Designing a helical binder for a YbhB/YbcL family protein

The target is a YbhB/YbcL family Raf kinase inhibitor-like protein from the TACK group of archaea. Its chosen surface sets a mixed chemical problem. Oily and aromatic side chains sit beside charged ones of both signs, and several loops expose backbone groups that can take part in hydrogen bonds. A binder has to cover the greasy parts without leaving the polar parts unsatisfied. All structures and binding effects described here are computed predictions, not measurements.

Target sequence: MRFFRGGPSKEEVIDSLFKYPEILDVTSTAFEAEGRIPVKYTCDGEDINPEIRWSQPPENTASLMIIMYDPDAPIGYFIHWVIYDLPSNLQSIPEGISSREKRAELGRETRNDFGIYGYGGPCPPSGSEHRYYFIVLALDTFIGEEINDPVEAISKAREHIIGIGYIYGWYGR

The binder is a 65-residue helical miniprotein.

Starting binder sequence: SLKELVDAFKEALEEVQDDPEAKKEVEEAIREVVAALDEEKNDPDIDPDDRQTVAQAYLALKELV

Predicted starting complex, target first:
């Protein structure tokens, strides 16, 4: 049908983010780049967000967004966390601001692909090992509204991206 | 597997896209599976090995209907 339109797929939206300039150096005190994510931050542990750090954003940054996703999940990408409207003066987010029992106060959170708001940690099927990306976006705007759908939030952010950075780790069960 | 189930429903919808009665029957079958997956993904005793895949299948099938 010519007039029916779905929105862009989760994969298209997330993959498009990597076409923006990589201007942020992203690290974590919880794991080394491309290293193993400790069990503390996974469904097998406390299931809380790790600490994420980034280099100073550009001067015209109005807010930040963090996206955590698994590109190796069997039925397409899995979005574990979207938090946005983070203050532009931040260069880190502390561990444990978000979990199944706790919503972050530093920014707004969407639902994740488990169907809950906020952070849901790595929980790959037994016998598999997946990558978990944390992408930090510097935005020239403040989104300023509650958005429940993670793909919608990322799609709105795309129009405003100044640059990105990311880190990923592995986890397997 | 749930991936195979999702793929089978996608293929079924594609095959019946020009047959409104068959499409309605396939969509109703999808809705039944979506309801079952919704119940399972919200079960606090879900096996951790299934948690991510059940949620993925739920989202993928829900988009089809």
């Amino acid at each position: 049908m010519r007039f029916f339109r779905g929105g862009p797929s989760k994969e298209e939206v997330i993959d498009s983010l990597f076409k923006y300039p990589e201007i942020l150096d992203v690290t974590s005190t919880a794991f080394e780049a491309e290293g193993r994510i400790p069990v503390k931050y996974t469904c097998d542990g406390e299931d809380i967000n790790p600490e994420i750090r980034w280099s100073q954003p550009p001067e015209n940054t109005a807010s930040l967004m963090i996206i955590m996703y698994d590109p190796d999940a069997p039925i397409g990408y899995f979005i574990h966390w979207v938090i946005y409207d983070l203050p532009s003066n931040l260069q880190s987010i502390p561990e444990g601001i978000s979990s199944r029992e706790k919503r972050a106060e530093l920014g707004r959170e969407t639902r994740n692909d488990f169907g809950i708001y906020g952070y849901g940690g790595p929980c790959p099927p037994s016998g598999s090992e997946h990558r978990y990306y944390f992408i930090v976006l510097a935005l020239d705007t403040f989104i300023g509204e509650e958005i429940n759908d993670p793909v919608e939030a990322i799609s709105k952010a795309r129009e405003h991206i100044i640059g990105i950075g990311y880190i990923y780790g592995w986890y397997g069960r | 597997s749930l991936k195979e189930l999702v793929d089978a429903f996608k293929e079924a919808l594609e095959e019946v896209q020009d047959d409104p009665e068959a499409k309605k029957e396939v969509e109703e079958a999808i809705r039944e599976v979506v309801a079952a997956l919704d119940e399972e993904k919200n079960d606090p005793d879900i096996d951790p090995d299934d948690r991510q895949t059940v949620a993925q299948a739920y989202l993928a099938l829900k988009e089809l209907v």

Helix 3 supplies most of the starting interface. There the binder's D49 pairs with the target's R173 and S126, Q52 and A55 meet the target's F78, and L59 meets the target's D113. On helix 1, the binder's K3 and V6 rest against the target's I75. Each variant below changes the working design, which is the best design so far.

1. Rate Q56M, on helix 3 of the binder: does it help, hurt, or leave binding neutral? It hurts; binding is predicted to be weaker, and the working design stays. Q56 touches the target's I75 and F78, and its side chain hydrogen-bonds to the backbone of I75 and G76. M56 keeps the touch but, being nonpolar, loses the hydrogen bonds. That loss may contribute, though the contacts alone don't settle it.

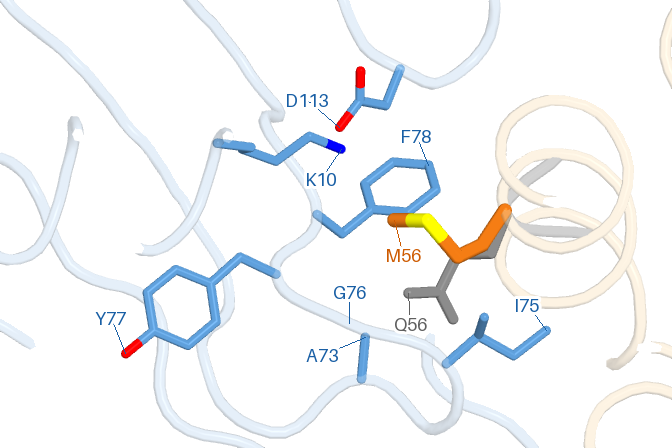
Close-up of Q56M, with the old side chain gray, the new one orange and target residues including I75, G76 and F78 blue. Each close-up shows one of several predicted models, with close polar atoms joined by dashes; the text counts only contacts that most of the models share.

2. Is it correct to say that P48N + R51K, near the start of helix 3, outperforms the working design? Correct; it is predicted to bind better, and both changes are carried forward. P48 only grazes the target's C123 and R173. N48 reaches the target's C43 and C123, and its side chain hydrogen-bonds to D44 and to the backbone of C43. K51 keeps the positive charge near the target's R100 and shifts its contact from F114 to C123, while the binder's A55 now also meets F114. Asparagine's polar side chain plausibly suits this spot, but the pair was tried together, so neither change earns sole credit.

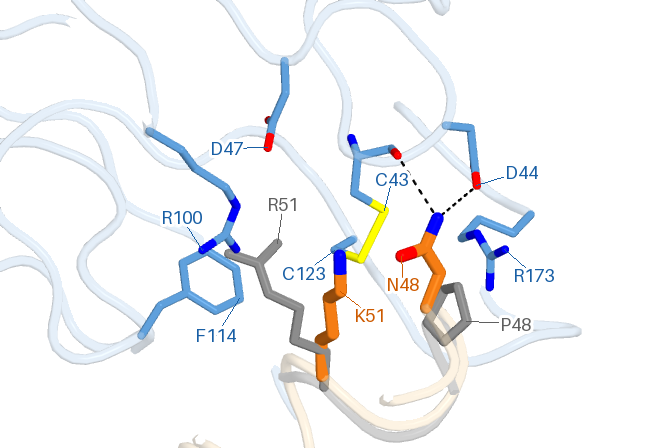
Close-up of P48N + R51K, with the target's C43, D44, R100, F114 and C123 among the residues drawn.

3. Tell me if N48S compromises binding. Yes, binding is compromised, and by a large predicted margin; N48 stays. S48 turns to the target's R173, bonding through both its backbone and its side chain, and gives up C43, D44 and C123. Serine's side chain is shorter than asparagine's, which probably costs it that reach. The binder's K3 and K51 also lose their contacts with the target's I75 and C123.

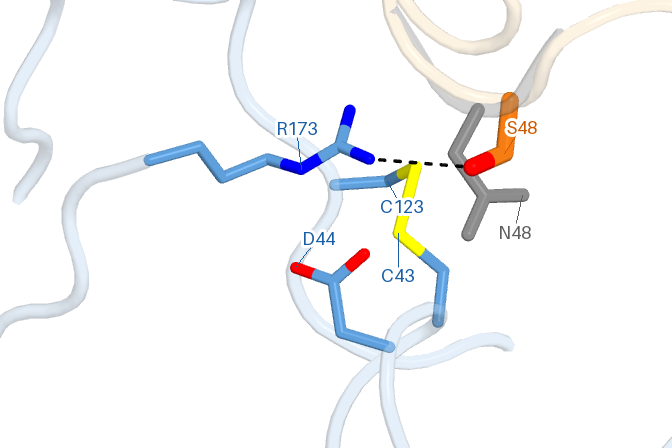
Close-up of N48S beside the target's C43, D44, C123 and R173.

4. Judge the V6T + L59M variant, which alters helix 1 and helix 3: does binding to the target drop? Yes, the prediction is a drop, and neither change is kept. V6 sits against the target's I75, while T6 hardly meets it. M59 still touches the target's D113, as L59 does. Threonine is more polar than valine and likely suits an oily isoleucine less well, but the pair can't be separated here.

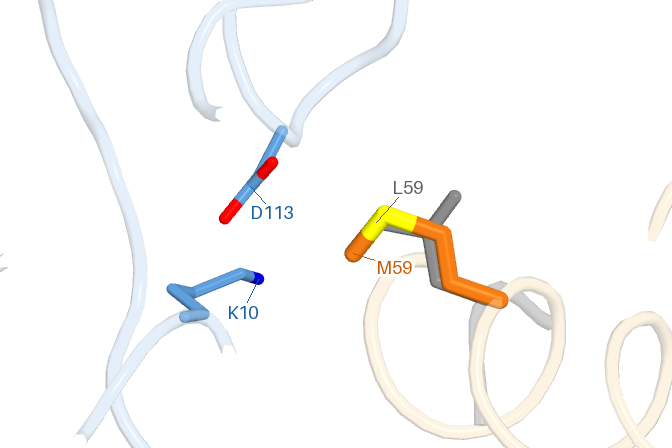
Close-up of L59M, with the target's K10 and D113 drawn.

5. Rate A55V + Q56F, neighbors on helix 3: does it help, hurt, or leave binding neutral? It hurts badly, by prediction, and the working design stands. In that design, A55 lies against the target's F78 and F114, and Q56 meets I75 and F78 while bonding to the backbone of G76. The variant's binding position can't be predicted with confidence, so its contacts can't be read. Both new side chains are bulkier, and crowding is a reasonable suspicion, not a demonstrated cause.

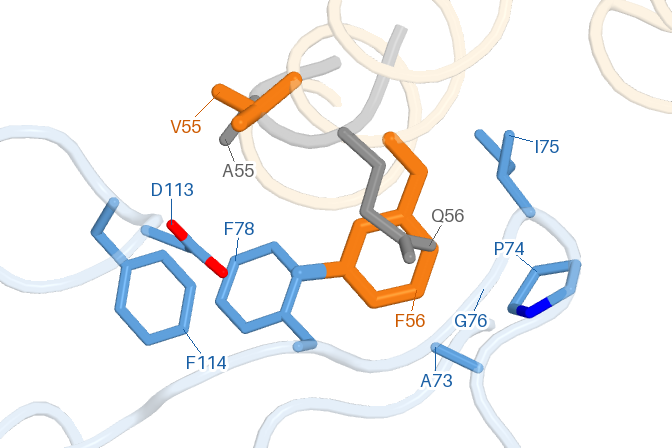
Close-up of A55V + Q56F, with the target's I75, G76, F78 and F114 among the residues drawn.

6. Is it correct to say that Q52Y + A57P, both on helix 3, outperforms the working design? Incorrect; it is predicted to underperform, and neither change is kept. Y52 gains a wide set of target contacts, including F114, P124 and H130, with hydrogen bonds to D70, H80 and Y132. P57 settles against the target's I75. Meanwhile, the binder's V6 loses I75 and A55 loses F114. Proline usually fits poorly inside a helix, which may matter here, but the tyrosine isn't cleared of blame.

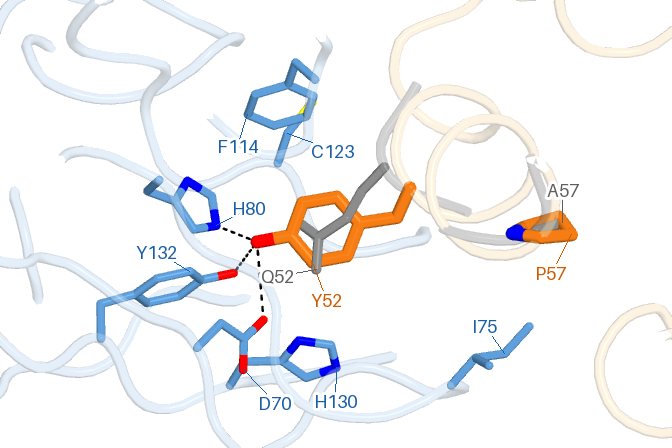
Close-up of Q52Y + A57P, with the target's D70, I75, H80, F114 and Y132 among the residues drawn.

7. Tell me if Q56H compromises binding. Yes, it is predicted to weaken it, and Q56 remains. H56 still meets the target's I75 and F78, adds G76, and hydrogen-bonds to the backbone of Y77 where Q56 uses that of G76. The binder's Q52 even gains F114. On paper little is lost, so the contacts don't explain the result.

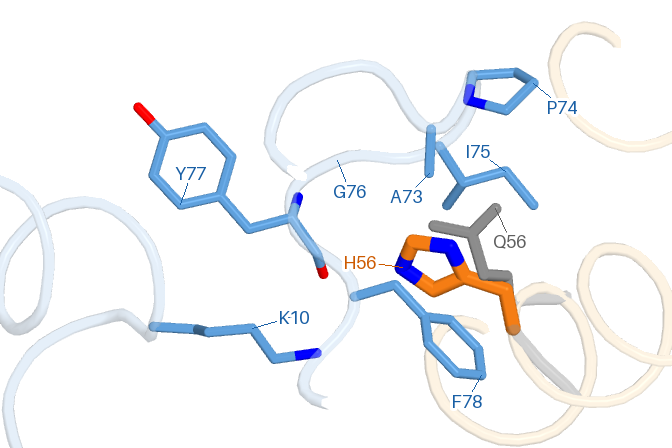
Close-up of Q56H, with the target's I75, G76, Y77 and F78 among the residues drawn.

8. Judge the N48W + D49T variant, at the start of helix 3: does binding to the target drop? Yes, it drops sharply in the prediction, and both original residues stay. W48 loses the target's C43, D44 and C123, keeping only a hydrogen bond from its own backbone to R173. T49 still touches S126 and bonds to R173 through its backbone, but the salt bridge D49 makes with R173 is gone. Threonine carries no charge, so it can't replace that bridge; how much each change costs is unknown.

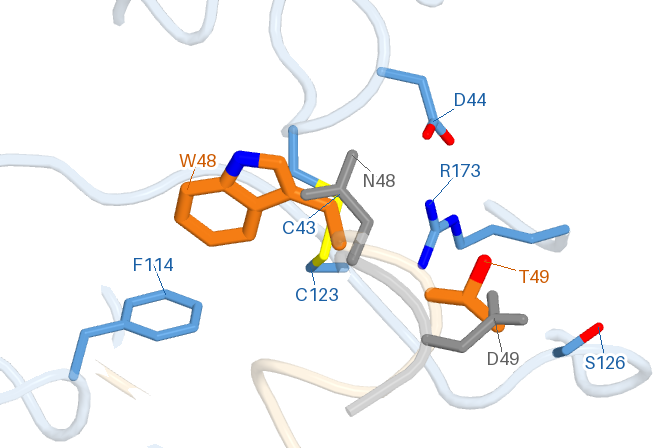
Close-up of N48W + D49T, with the target's C43, D44, S126 and R173 among the residues drawn.

9. Rate K41R + Q56G, on helices 2 and 3: does it help, hurt, or leave binding neutral? It helps, according to the prediction, and both changes join the working design. K41 just brushes the target's F114, while R41's side chain hydrogen-bonds to that residue's backbone. G56 has almost no contact left with I75 and F78. Elsewhere, the binder's Q52 gains F114, Y132 and the backbone of C123. Arginine's several polar groups may favor the new bond, but the pair's benefit can't be divided.

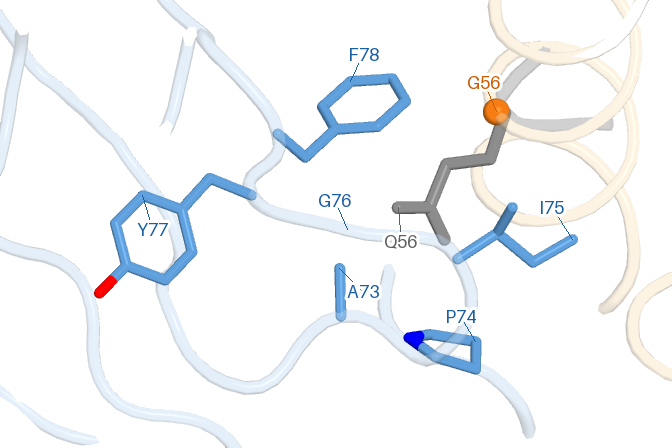
Close-up of Q56G, with the target's I75, G76, Y77 and F78 among the residues drawn.

10. Is it correct to say that D49S + Q52E, on helix 3, outperforms the working design? Incorrect; it is predicted to fall far behind, and neither change is kept. S49 loses the salt bridge to the target's R173, leaving a hydrogen bond from its backbone. E52 keeps most of Q52's contacts but puts a negative charge near the target's D70, which is also negative. Both changes make the charge match worse, a likely though undivided cause.

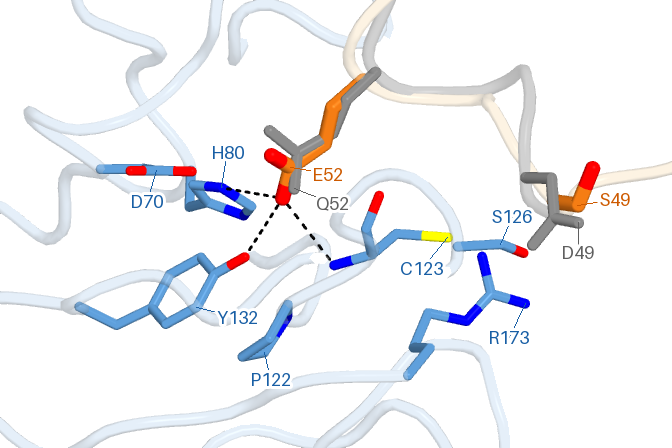
Close-up of D49S + Q52E, with the target's D70, H80, S126 and R173 among the residues drawn.

11. Tell me if Q52T, on helix 3, compromises binding. It doesn't; the prediction is that it strengthens it, and T52 enters the working design. Q52 meets the target's F78, H80, F114 and C123 and bonds to D70 and Y132. T52 keeps only F78 and the hydrogen bond to the backbone of C123. The gain belongs to this single change, yet the contacts don't explain it: the smaller residue touches less and is still predicted to do better.

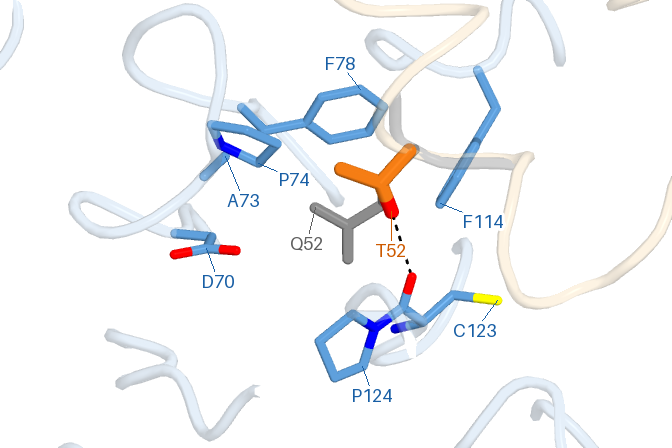
Close-up of Q52T, with the target's D70, F78, F114 and C123 among the residues drawn.

12. Judge the T52Y + E63W variant, on helix 3: does binding to the target drop? Yes, it is predicted to drop, and neither change is kept. Y52 spreads over many target residues, from D70 to Y132. W63 lies against the target's R5, to which E63 bonds through its backbone. But the binder's N48 loses its hydrogen bonds to D44 and the backbone of C43, and V6 loses I75. Those losses may outweigh the added aromatic contact.

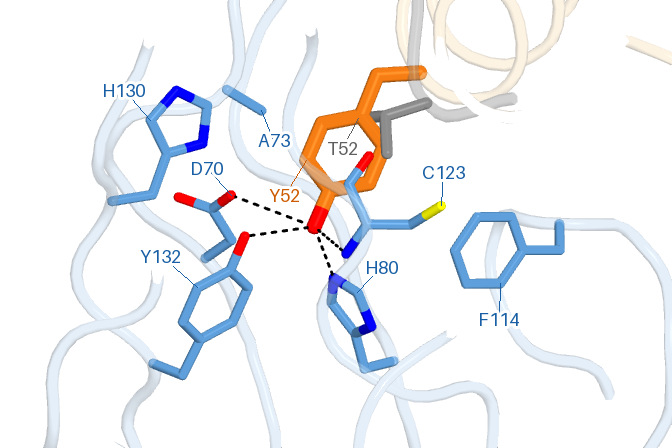
Close-up of T52Y, with the target's D70, H80, F114, C123 and Y132 among the residues drawn.

13. Rate K23W, on helix 2: does it help, hurt, or leave binding neutral? Neutral; predicted binding is about the same, and K23 stays. Neither residue has a lasting contact with the target, which probably explains why even so large a swap matters little.

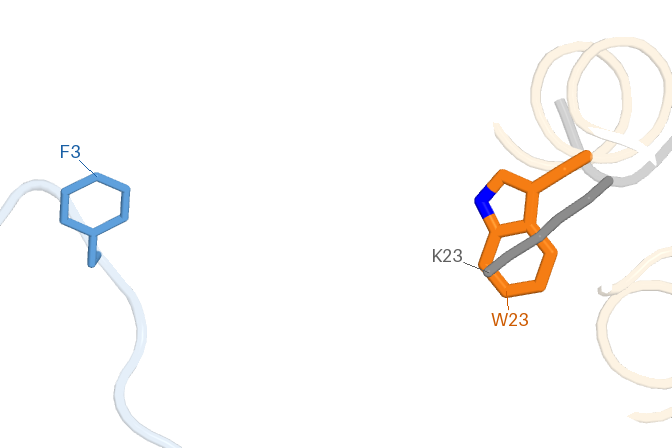
Close-up of K23W, with the target's F3 drawn.

14. Is it correct to say that V65T, at the binder's last residue, outperforms the working design? Incorrect; predicted performance is on par, and V65 stays. V65 only skims the target's R5, and T65 doesn't hold even that. With so little contact to begin with, there is probably little to lose.

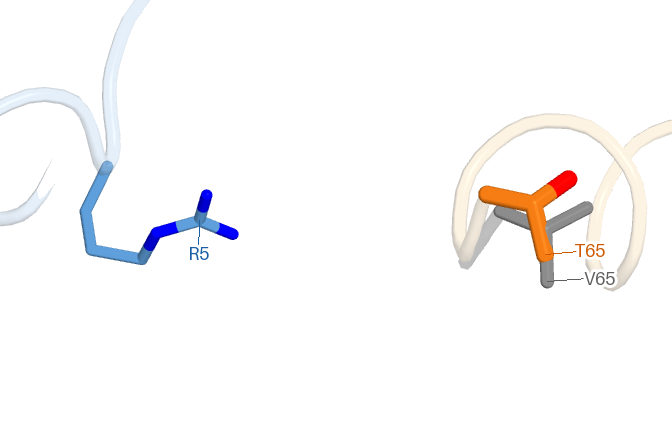
Close-up of V65T, with the target's R5 drawn.

15. Tell me if K3L + N48F, on helices 1 and 3, compromises binding. Yes, severely, by prediction, and the working design is unchanged. L3 still rests against the target's I75, as K3 does. F48 merely grazes C43, C123 and R173, and the hydrogen bonds to D44 and the backbone of C43 vanish. Phenylalanine's side chain is nonpolar and can't replace them, which points toward position 48 without proving it.

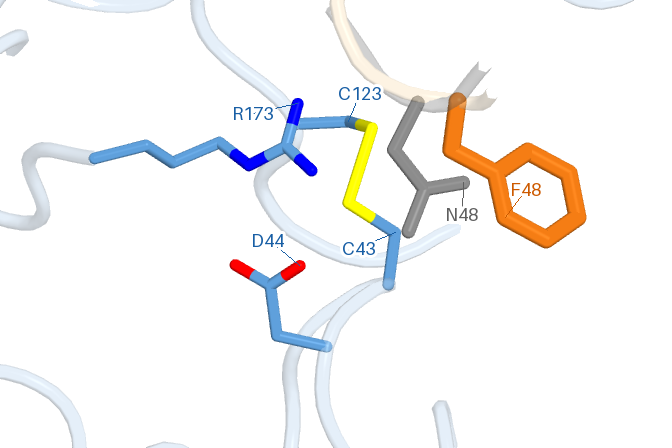
Close-up of N48F beside the target's C43, D44, C123 and R173.

16. Judge the N48P + K51G variant, on helix 3: does binding to the target drop? Yes, a large drop is predicted, and both changes are set aside. N48 bonds to the target's D44 and C43, and K51 lies along F114 and C123. The variant has no reliably predicted placement, so no new contacts can be described. Neither replacement has a polar side chain to offer, which may be part of the cost.

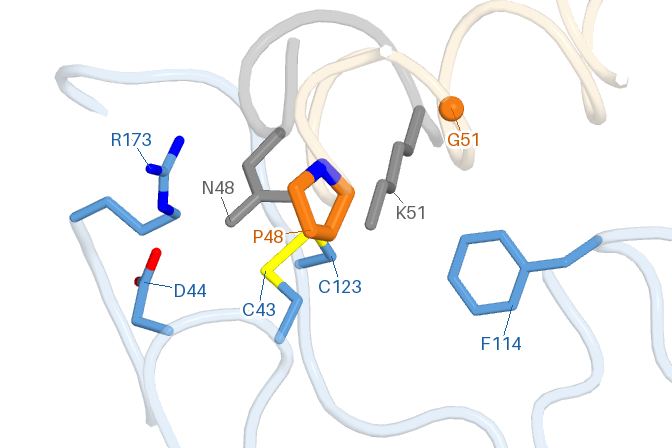
Close-up of N48P + K51G, laid onto the earlier design's pose, with the target's C43, D44, F114 and C123 among the residues drawn.

17. Rate K51E + A55L, on helix 3: does it help, hurt, or leave binding neutral? It hurts, with a large predicted loss, and K51 and A55 remain. Both touch the target's F114; K51 also meets C123, and A55 meets F78. Again the model can't place the variant dependably. Leucine is bulkier than alanine and may crowd the two phenylalanines, but the effect of the glutamate can't be told apart.

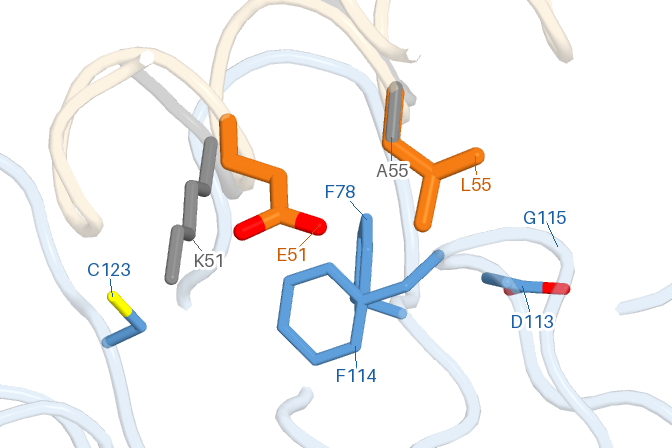
Close-up of K51E + A55L, laid onto the earlier design's pose, with the target's F78, F114 and C123 among the residues drawn.

18. Is it correct to say that A57V + L59A, on helix 3, outperforms the working design? Incorrect; it is predicted to do far worse, and neither change is kept. V57 gains a firmer contact with the target's I75, but A59 loses L59's contact with D113. Alanine's side chain is probably too short to reach, though the two changes remain entangled.

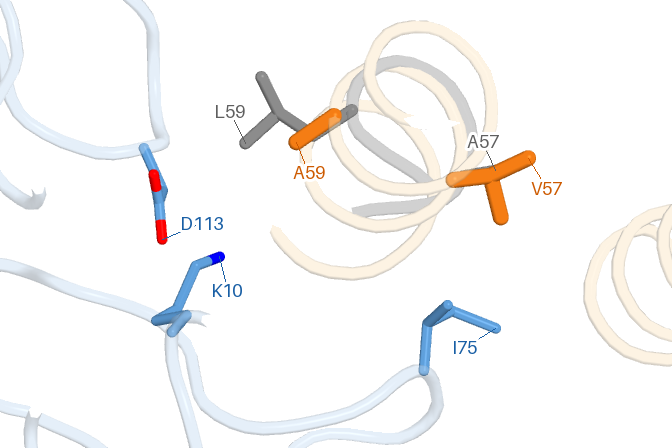
Close-up of A57V + L59A, with the target's K10, I75 and D113 drawn.

The best design overall is therefore the one reached with Q52T, which also carries K41R, P48N, R51K and Q56G. It is predicted to bind far better than the start.

Final binder sequence: SLKELVDAFKEALEEVQDDPEAKKEVEEAIREVVAALDEERNDPDIDNDDKTTVAGAYLALKELV

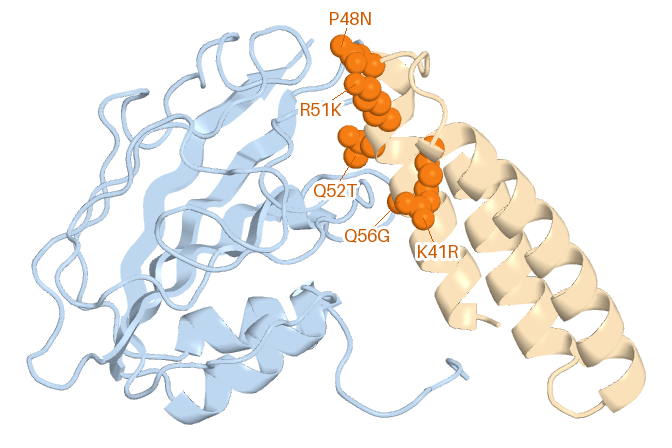
The whole final complex, with the target pale blue, the binder pale orange and the side chains that differ from the start shown as orange spheres.

What does this target want from a binder? The predictions favor a helix 3 that begins with precise polar contacts. Position 48 wants asparagine, which reaches the target's D44 and C43; serine alone costs a great deal, and tryptophan, phenylalanine and proline all sit in variants that fare far worse. Position 49 is best kept as aspartate, opposite the target's R173, since both variants that remove its charge lose heavily, each alongside another change.

Farther along, compact residues do well. Threonine at 52 beats glutamine, and both variants with tyrosine there lose despite broad contact. Alanine at 55 suits the space by the target's F78 and F114; valine and leucine appear only in failing pairs. Position 56 is subtler: glycine arrives in a winning pair, while methionine and histidine each weaken a glutamine-bearing design.

Around these, the predictions support lysine at 51, arginine at 41 near the target's F114, leucine at 59 by D113, and valine at 6 against I75, though the evidence for each comes from paired changes. Avoid trading a well-placed polar contact for sheer bulk, and don't judge a change by how much surface it touches. Changes at positions that scarcely meet the target, such as 23 and 65, are expected to matter little.